# Interface swaps in a minibinder against CutA

The target is the cation tolerance protein CutA from an unclassified member of the Deltaproteobacteria. Its site has two parts: an aromatic patch bordered by acidic residues, and a largely helical face where charged side chains surround nonpolar ones. All structures and effects on binding described here are computed by a model, not measured.

Target sequence: MDGHIVVFTTVTDIDAAVELADAVVNEGLAACCNIVPGLRSIYIWKGERYDEDEVLCIMKTRAGLFEELKARILQLHSYEVPEVIAVDIKAGHVDYLNWVDSATGLKKS

Starting binder, 89 residues: RSKERPPETPEQAALRAEKNAIRAALQAEIRAYFLARGAEIPGRSSEGLLRMTDKDGNENSIIFDRDGELVIQRGDLEALERIARKYLR

Backbone model:
């Protein structure tokens, strides 16, 4: 077992978030994707300051699927350099984490 | 949007189409190889990503980036690399 992660990405709007969430969940790359509208993003990009509305996507998956999930997010994402970052789940309800394993296609012997 | 990718040029679109054709052929051969050996594909199929669980439960995957380049192989690396060499030289 290689642990579990929470993966974050930010997208332009709710429609982009739904498209991404539908893909990664139905393709077994993430067990679920929470879509959180109302994000206000302030940043400097290529020398310019921006203040924009975005949507936050929060995914739960197995740590061993990070590269696969990232690659799929990059294919779907409209940004030149998308945010795709992960944090380890230090502890979780075992039945929930077992569900994450099964939802992402992990076969246990 | 400020972070949006620039539109593709016709030249970039043509190159992407050529790489997609090569990718699809490679994915099809890898799929056939593993399915003949009892593998299963978890979930809905993805373009540019092929995941398979063999009959023993081992995961295998091929990943292509936005430009169609192979980024990650996982699983039976000897078989995956052998097949990939036919298409990605």
């Amino acid at each position: 077992m290689d642990g579990h992660i929470v993966v974050f990405t930010t997208v332009t709007d709710i429609d982009a978030a739904v498209e991404l969430a539908d893909a990664v969940v139905n393709e077994g790359l993430a067990a679920c994707c929470n879509i959180v509208p109302g994000l206000r993003s302030i940043y400097i990009w290529k020398g310019e300051r921006y203040d924009e509305d975005e949507v936050l996507c929060i995914m739960k998956t197995r740590a061993g699927l990070f590269e696969e999930l990232k690659a799929r997010i990059l294919q779907l994402h409209s940004y030149e350099v998308p945010e795709v970052i992960a944090v380890d789940i230090k502890a979780g309800h075992v039945d929930y984490l077992n569900w994450v394993d099964s939802a992402t296609g992990l076969k246990k012997s | 949007r400020s972070k949006e990718r620039p539109p593709e040029t016709p030249e970039q679109a043509a190159l992407r189409a050529e790489k997609n054709a090569i990718r699809a052929a490679l994915q099809a051969e890898i799929r056939a190889y593993f399915l003949a050996r009892g593998a299963e594909i978890p979930g809905r199929s993805s373009e540019g990503l092929l995941r398979m669980t063999d009959k023993d439960g081992n995961e295998n995957s091929i990943i292509f980036d936005r430009d169609g380049e192979l980024v990650i192989q996982r699983g039976d690396l000897e078989a995956l690399e052998r097949i990939a060499r036919k298409y990605l030289r």

The binder's N-terminal loop runs across the aromatic patch, formed by CutA Tyr43, Trp45, Tyr50 and Tyr79. Its sheet covers the helical face around CutA Glu27, Glu68 and Gln75. Each trial applies several swaps to the baseline, the best design up to that point. Target residues are marked as CutA's; all others are the binder's.

## The N-terminal loop and the sheet face

Trial 1, K3Y/E4A/I63K, is predicted to weaken binding greatly. In the baseline, Lys3 lies against CutA Tyr43, Trp45 and Tyr79 and forms a salt bridge with CutA Glu54, a pairing tyrosine cannot supply. Glu4 hydrogen-bonds to CutA Ser78, and Ile63 rests on CutA Glu68 and Ala71. The variant cannot be placed reliably, so its own contacts are unknown.

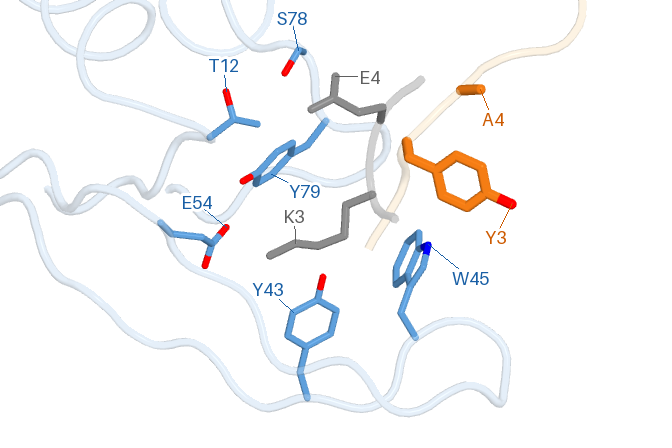
K3Y/E4A, laid onto the baseline pose near CutA Tyr43, Trp45, Glu54 and Ser78, with old side chains gray, new ones orange and target residues blue. Each close-up shows one of several predicted models, with close polar atoms joined by dashes; the description keeps to bonds found in a majority of the models.

In trial 2, K3M/R44N is expected to hurt. Methionine keeps a flexible chain at position 3 but has no charge, and asparagine cannot reproduce the salt bridge from Arg44, in strand 1, to CutA Glu27. Lost charge pairing is a plausible cause, although the model gives no dependable arrangement to check.

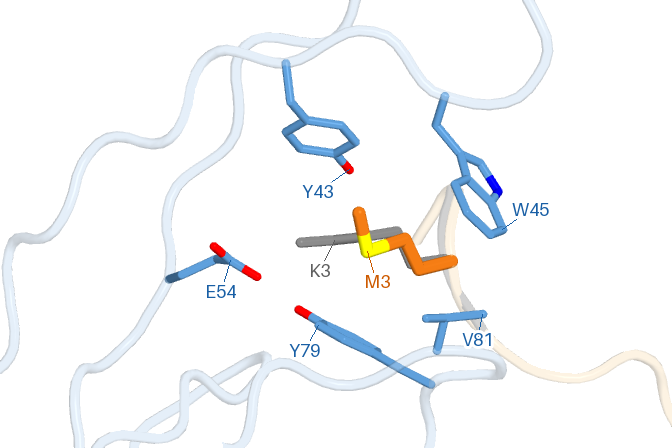
K3M beside CutA Tyr43, Trp45, Glu54 and Tyr79.

The R1H/T53W/R74N variant of trial 3 is less likely to bind, by the model. Arg1 and Arg74 pair with CutA Glu52 and Glu68, respectively, and both give way to shorter, largely neutral residues. Tryptophan adds bulk where Thr53 only grazes CutA Gly105. The resulting geometry is uncertain, and no single swap can be blamed.

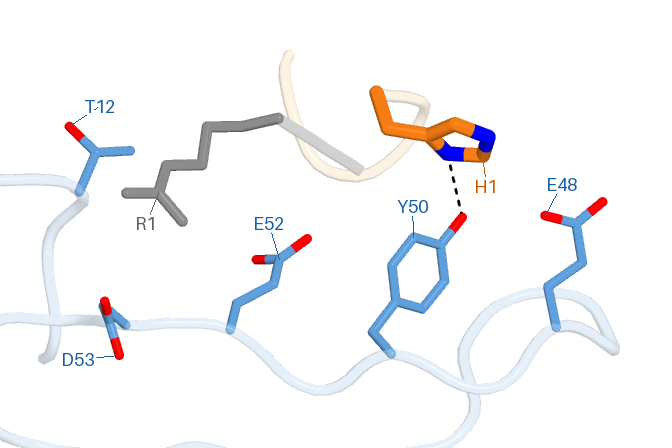
R1H near CutA Thr12, Glu52 and Asp53.

Trial 4 combines K3M/S46N/R66Q and is computed to be strongly unfavorable. Besides removing the Lys3 charge, it alters Ser46, which hydrogen-bonds to CutA Glu27, and Arg66, which bonds to the backbone of CutA Leu74, His77, Tyr79 and Glu80. Glutamine may lack the reach and donor capacity for that role, but no trustworthy complex emerges.

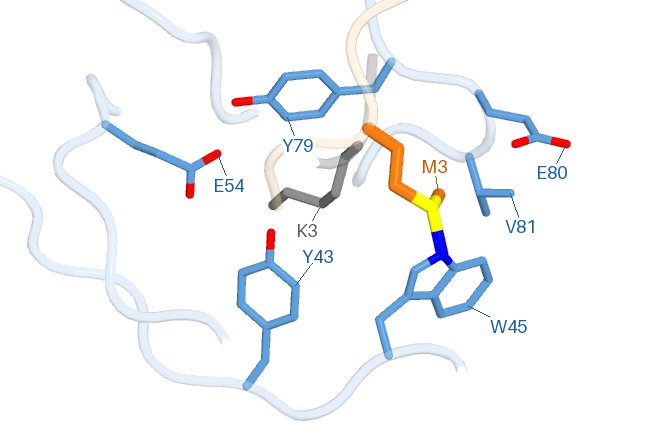
K3M among CutA Tyr43, Trp45, Glu54, Tyr79 and Glu80.

E47F/I72E, in trial 5, is predicted to impair binding. Glu47 meets CutA Gln75 through its backbone and Ile72 has no consistent partner, so the old contacts explain little, and the new ones are unresolved. A glutamate at position 72 might be repelled by CutA Glu67 and Glu68.

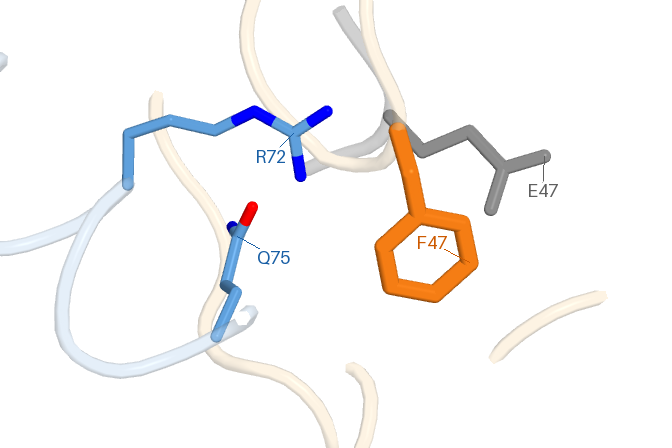
E47F next to CutA Arg72 and Gln75.

Trial 6, T53V/I63V/I72V, is predicted to strengthen binding greatly. Val53 in strand 2 now leans on CutA Lys107, Val63 in strand 3 retains CutA Glu68 and Ala71, and Val72 in strand 4 gains CutA Glu67 and Glu68. Leu49 also reaches CutA Glu27, while Arg1 lets go of CutA Thr12 and Asp53. Compact nonpolar residues may seat the sheet better against the carbon stems of the target's charged side chains, though the credit belongs to the set. All three valines enter the baseline.

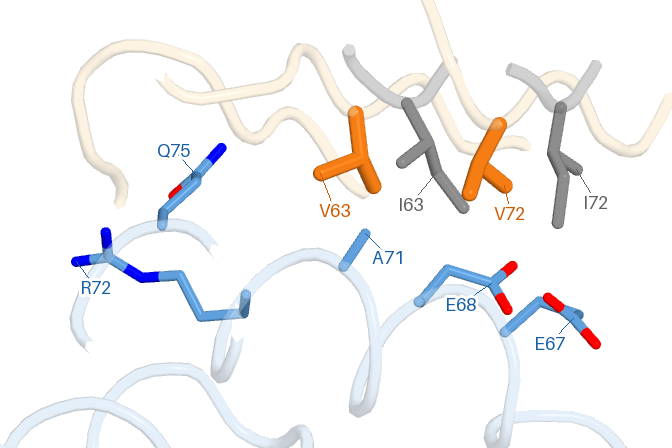
I63V/I72V facing CutA Glu67, Glu68 and Ala71.

With K3A/V63F, trial 7 is much less likely to bind, by the model. Alanine is too short to span the aromatic patch to CutA Glu54 as Lys3 does, and phenylalanine may crowd the spot Val63 occupies at CutA Glu68 and Ala71. Both are inferences, since the variant's placement is unreliable.

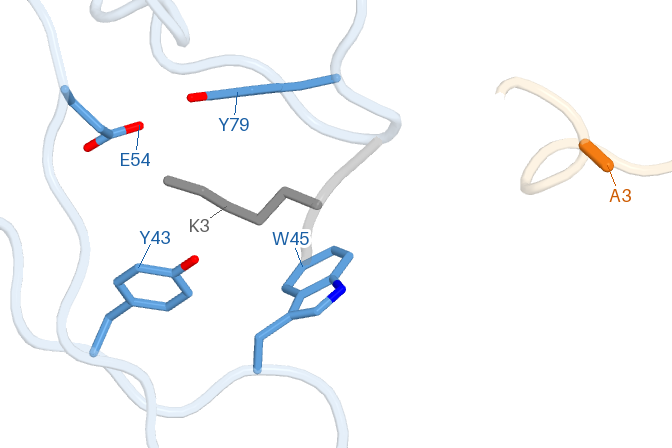
K3A, laid onto the baseline pose, with CutA Tyr43, Trp45, Glu54 and Tyr79.

## Strand 1 and its neighbors

Trial 8, S46E/R74L, is expected to hurt considerably. The Ser46 hydroxyl that bonds to CutA Glu27 becomes a carboxylate, and the Arg74 that pairs with CutA Glu68 becomes neutral. Both changes seem ill suited to an acidic surface, although the model settles on no convincing complex.

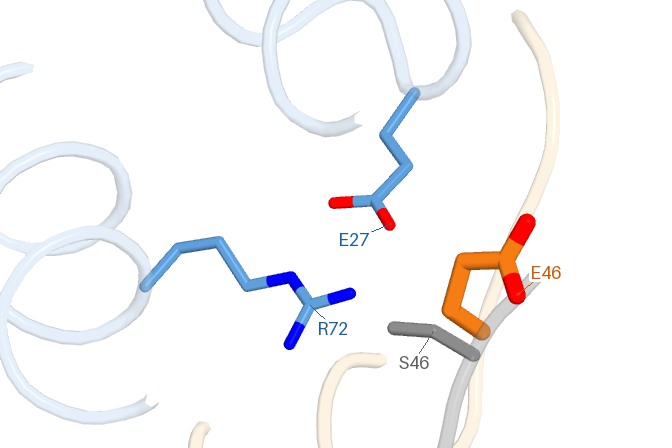
S46E with CutA Glu27 and Arg72.

In trial 9, P42L/Q73M is computed to be favorable. Leu42 in strand 1, like the proline before it, only brushes CutA Glu27 and Gly105, and position 73 has no lasting contact as either residue. The contacts do not explain the gain. Both swaps are carried forward.

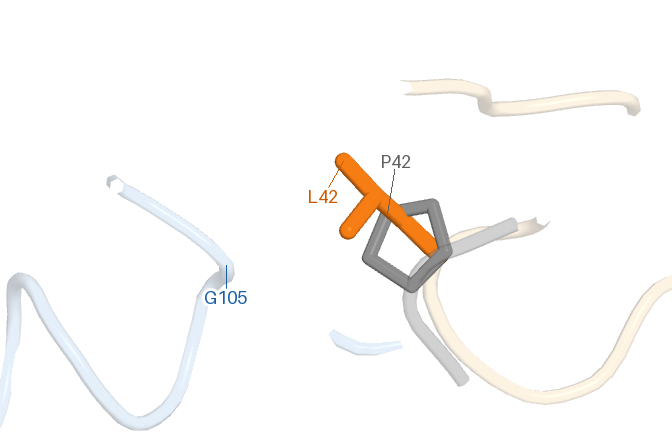
P42L near CutA Gly105.

Trial 10 restores three starting residues through L42P/V53T/V63I and is predicted to weaken binding. Pro42 stays peripheral, Ile63 keeps the partners of Val63, and Thr53 touches CutA Lys107, which Val53 does not steadily do in this baseline. Leu49 shifts from CutA Glu27 to CutA Arg72. The result suggests that at least one of Leu42, Val53 and Val63 contributes, without showing which.

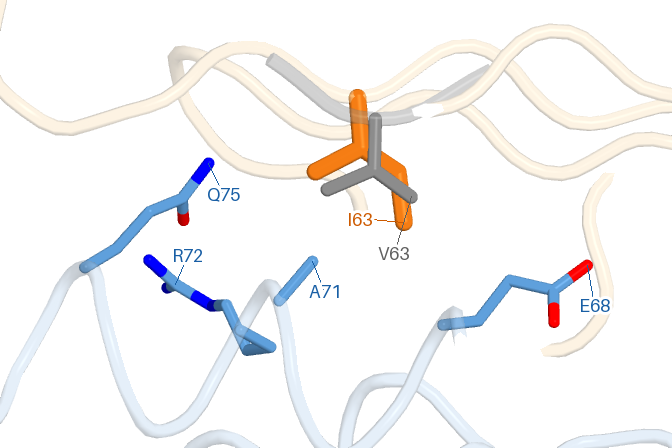
V63I opposite CutA Glu68, Ala71, Arg72 and Gln75.

L42S/R44E/G48P, in trial 11, is predicted to impair binding. Ser42 remains marginal. Glu44 keeps the backbone hydrogen bond to CutA Asn26 but loses the salt bridge that Arg44 now makes with CutA Asp22. Pro48 presses against CutA Arg72 and Gln75, but the Gly48 backbone bond to the latter disappears, as does a bond from Ser46 to CutA Arg72. Proline's rigid ring and missing amide hydrogen may be responsible.

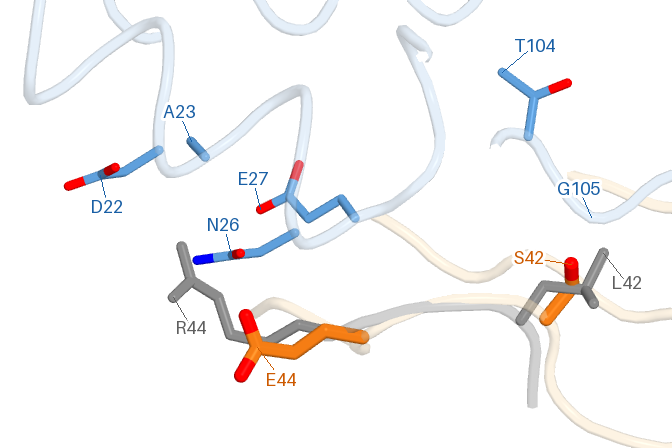
R44E/L42S near CutA Asp22, Asn26, Glu27 and Gly105.

R31K/R44E/N60H, in trial 12, is predicted to improve binding. Positions 31, in the helix, and 60, in strand 3, have no regular target partner before or after. Glu44 gives up CutA Asp22 and Asn26, while nearby Ser45 gains a hydrogen bond and Glu47 a salt bridge to CutA Arg72, replacing the bond from Ser46. Arg1 also regains the backbone of CutA Thr12. Better engagement of CutA Arg72 may outweigh the losses. R44E occurs in both this trial and the previous one, so it does not decide the outcome alone. All three swaps join the baseline.

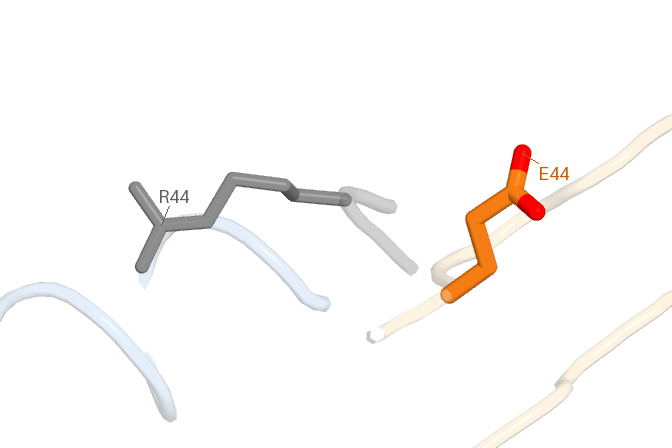
R44E, with the old binder laid onto the new pose and no target residue close enough to draw.

## The aromatic patch and the binder's arginines

Trial 13, K3P/R5L/V53T, is computed to be unfavorable. Pro3 retains CutA Trp45 and the backbone bond to CutA Glu80, but loses CutA Tyr43, Tyr79 and Glu54. Leu5 preserves the backbone pairing with CutA Ser78 but not the bond Arg5 makes to CutA His77. Thr53 meets CutA Lys107 as valine does. The loop stays attached, and Arg1 and Ser2 find new contacts, which apparently do not make up for those lost.

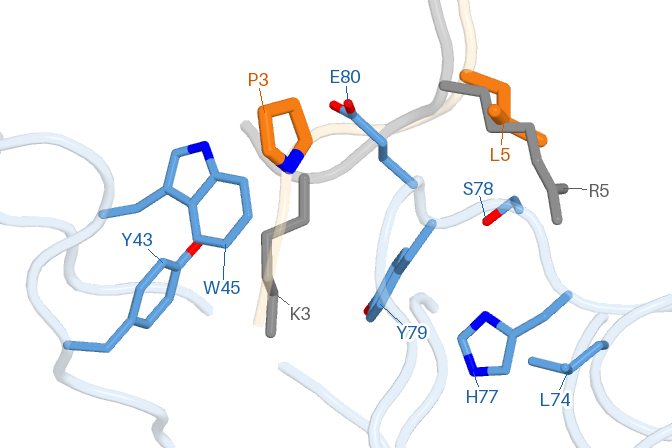
K3P/R5L along CutA Tyr43, Trp45, His77, Ser78 and Tyr79.

In trial 14, S2F/P6K/R51V is predicted to weaken binding sharply. Phe2 lies among the aromatic rings but forfeits the Ser2 hydrogen bonds to CutA Tyr43, Trp45 and Glu52. Position 6 has little contact to lose. Arg51, in strand 2, bonds to the backbone of CutA Glu27, Gly28 and Thr104 and lies over CutA Leu29 and Leu65, whereas Val51 reaches only CutA Glu68. Losing either polar network could be costly, even though valine removes a positive charge near CutA Arg62.

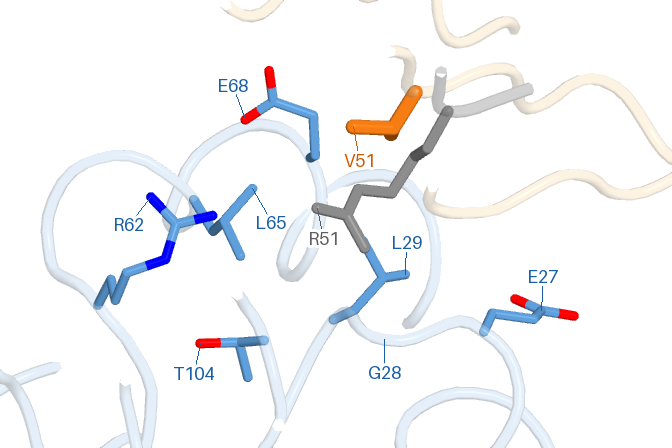
R51V amid CutA Glu27, Gly28, Leu29, Leu65, Glu68 and Thr104.

Trial 15 introduces L42D/R66Y/R74N and is expected to hurt substantially. Asp42 makes only glancing contact, though it brings negative charge near CutA Glu27. Tyr66 merely skims CutA Gln75, whose backbone accepts a hydrogen bond from Arg66, and Asn74 reduces the salt bridge with CutA Glu68 to a hydrogen bond. Arg51, Val53 and Ser61 also lose packing, suggesting that the sheet loosens more widely.

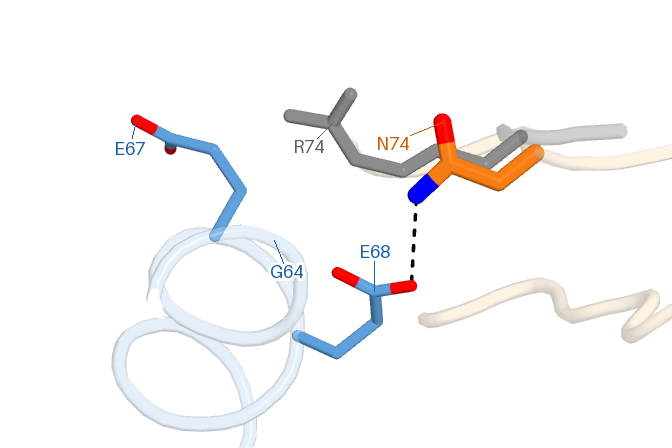
R74N beside CutA Gly64, Glu67 and Glu68.

By the model, the S2R/L49Y/V72S variant of trial 16 is far less likely to bind. Arg2 forms a salt bridge with CutA Glu52 but drops the bonds to CutA Tyr43 and Trp45. Tyr49 keeps CutA Glu27 and Leu29 while losing CutA Arg72, and Ser72 no longer meets CutA Glu67 and Glu68. The new charge pair appears insufficient to offset lost hydrogen bonds and nonpolar contact.

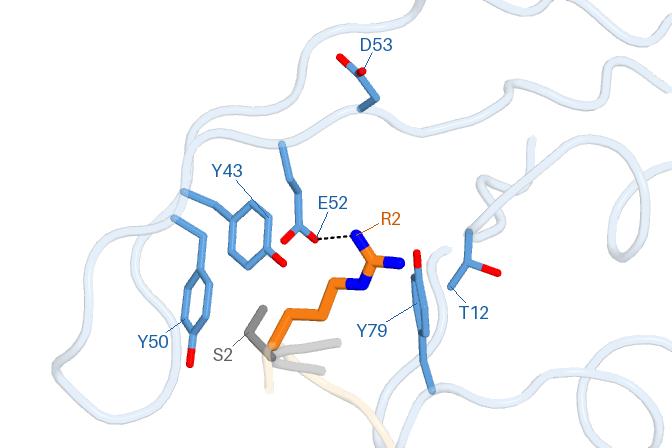
S2R near CutA Tyr43, Tyr50 and Glu52.

Trial 17, S2M/D65H, is predicted to impair binding. Met2 keeps only the contact with CutA Tyr50, and neighboring Lys3 slips off CutA Trp45. His65 loses the faint touch of Asp65 on CutA Gln75. Every larger residue tried at position 2 loses the serine's hydrogen bonds, which suggests a site suited to a small hydroxyl, although none is tested alone.

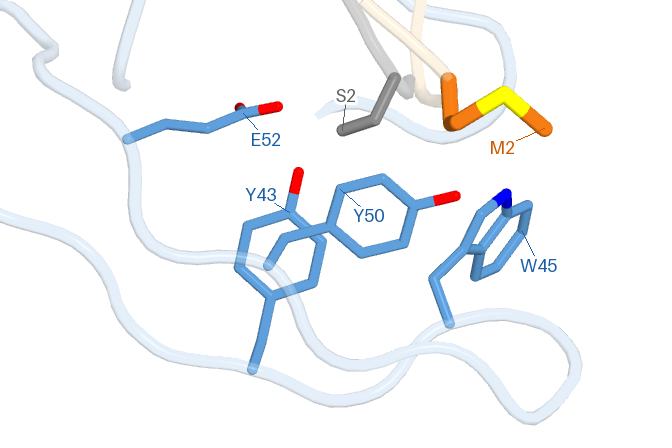
S2M with CutA Tyr43, Trp45, Tyr50 and Glu52.

K3Q/L42S/I62L, in trial 18, is computed to be unfavorable. Gln3 hydrogen-bonds to CutA Tyr43 and Glu54 and keeps the backbone bond to CutA Glu80, but lacks lysine's salt bridge and its contact with CutA Trp45. Position 42 stays at the fringe and position 62 has no steady partner. The clearest change is thus at position 3, where a neutral amide seems an incomplete substitute for a positive charge.

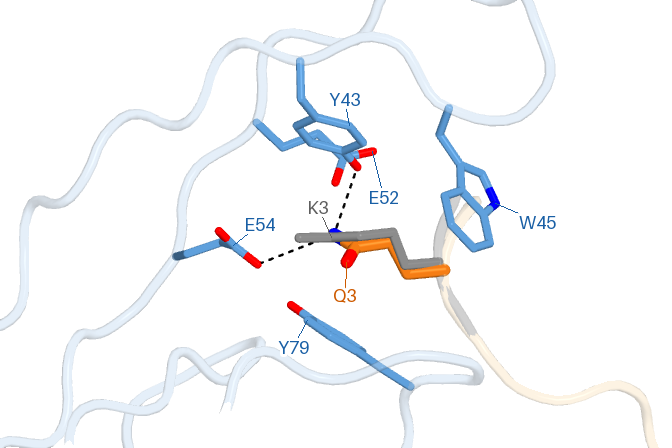
K3Q among CutA Tyr43, Trp45, Glu54 and Tyr79.

Trial 19, G43E/E59D/R66E, is predicted to weaken binding severely. It puts an acid where Gly43 skirts CutA Glu27, shortens the Glu59 side chain that pairs with CutA Arg62, and replaces Arg66 with a side chain unable to donate a hydrogen bond to the CutA Gln75 backbone. Any of these could matter; the variant has no reliable modelled position.

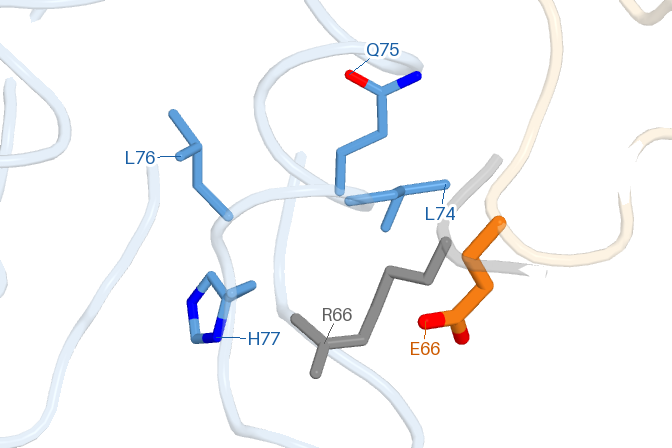
R66E near CutA Leu74, Gln75, Leu76 and His77.

## The whole interface

The best design is that of trial 12, which carries R31K/P42L/R44E/T53V/N60H/I63V/I72V/Q73M. It has a confidently modelled interface and is predicted to be far more likely to bind than the start.

Final binder: RSKERPPETPEQAALRAEKNAIRAALQAEIKAYFLARGAEILGESSEGLLRMVDKDGNEHSIVFDRDGELVVMRGDLEALERIARKYLR

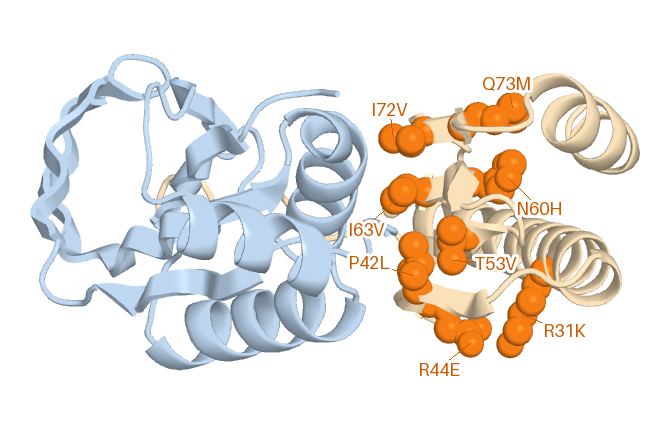
The final complex, with CutA pale blue, the binder pale orange and side chains that differ from the start as orange spheres.

Because swaps are always tested in groups, preferences at single positions are inferences. At the aromatic patch, the predictions favor a loop held by backbone hydrogen bonds, with a small hydroxyl at position 2 and a lysine at position 3 that crosses the rings to CutA Glu54.

On the helical face, they favor compact nonpolar residues at positions 53, 63 and 72, with leucine at 49. Around these, arginines at 51 and 66 bond to the target backbone, and complementary charges pair Arg74 with CutA Glu68, Glu47 with CutA Arg72, and Glu59 with CutA Arg62. Position 44 can do without its salt bridge.

The predictions disfavor combinations that enlarge Ser2, neutralize Lys3, remove Arg51, Arg66 or Arg74, place bulk or charge at 63, make 72 polar, put proline at 48, or add acids at 42, 43 or 46 beside CutA Glu27.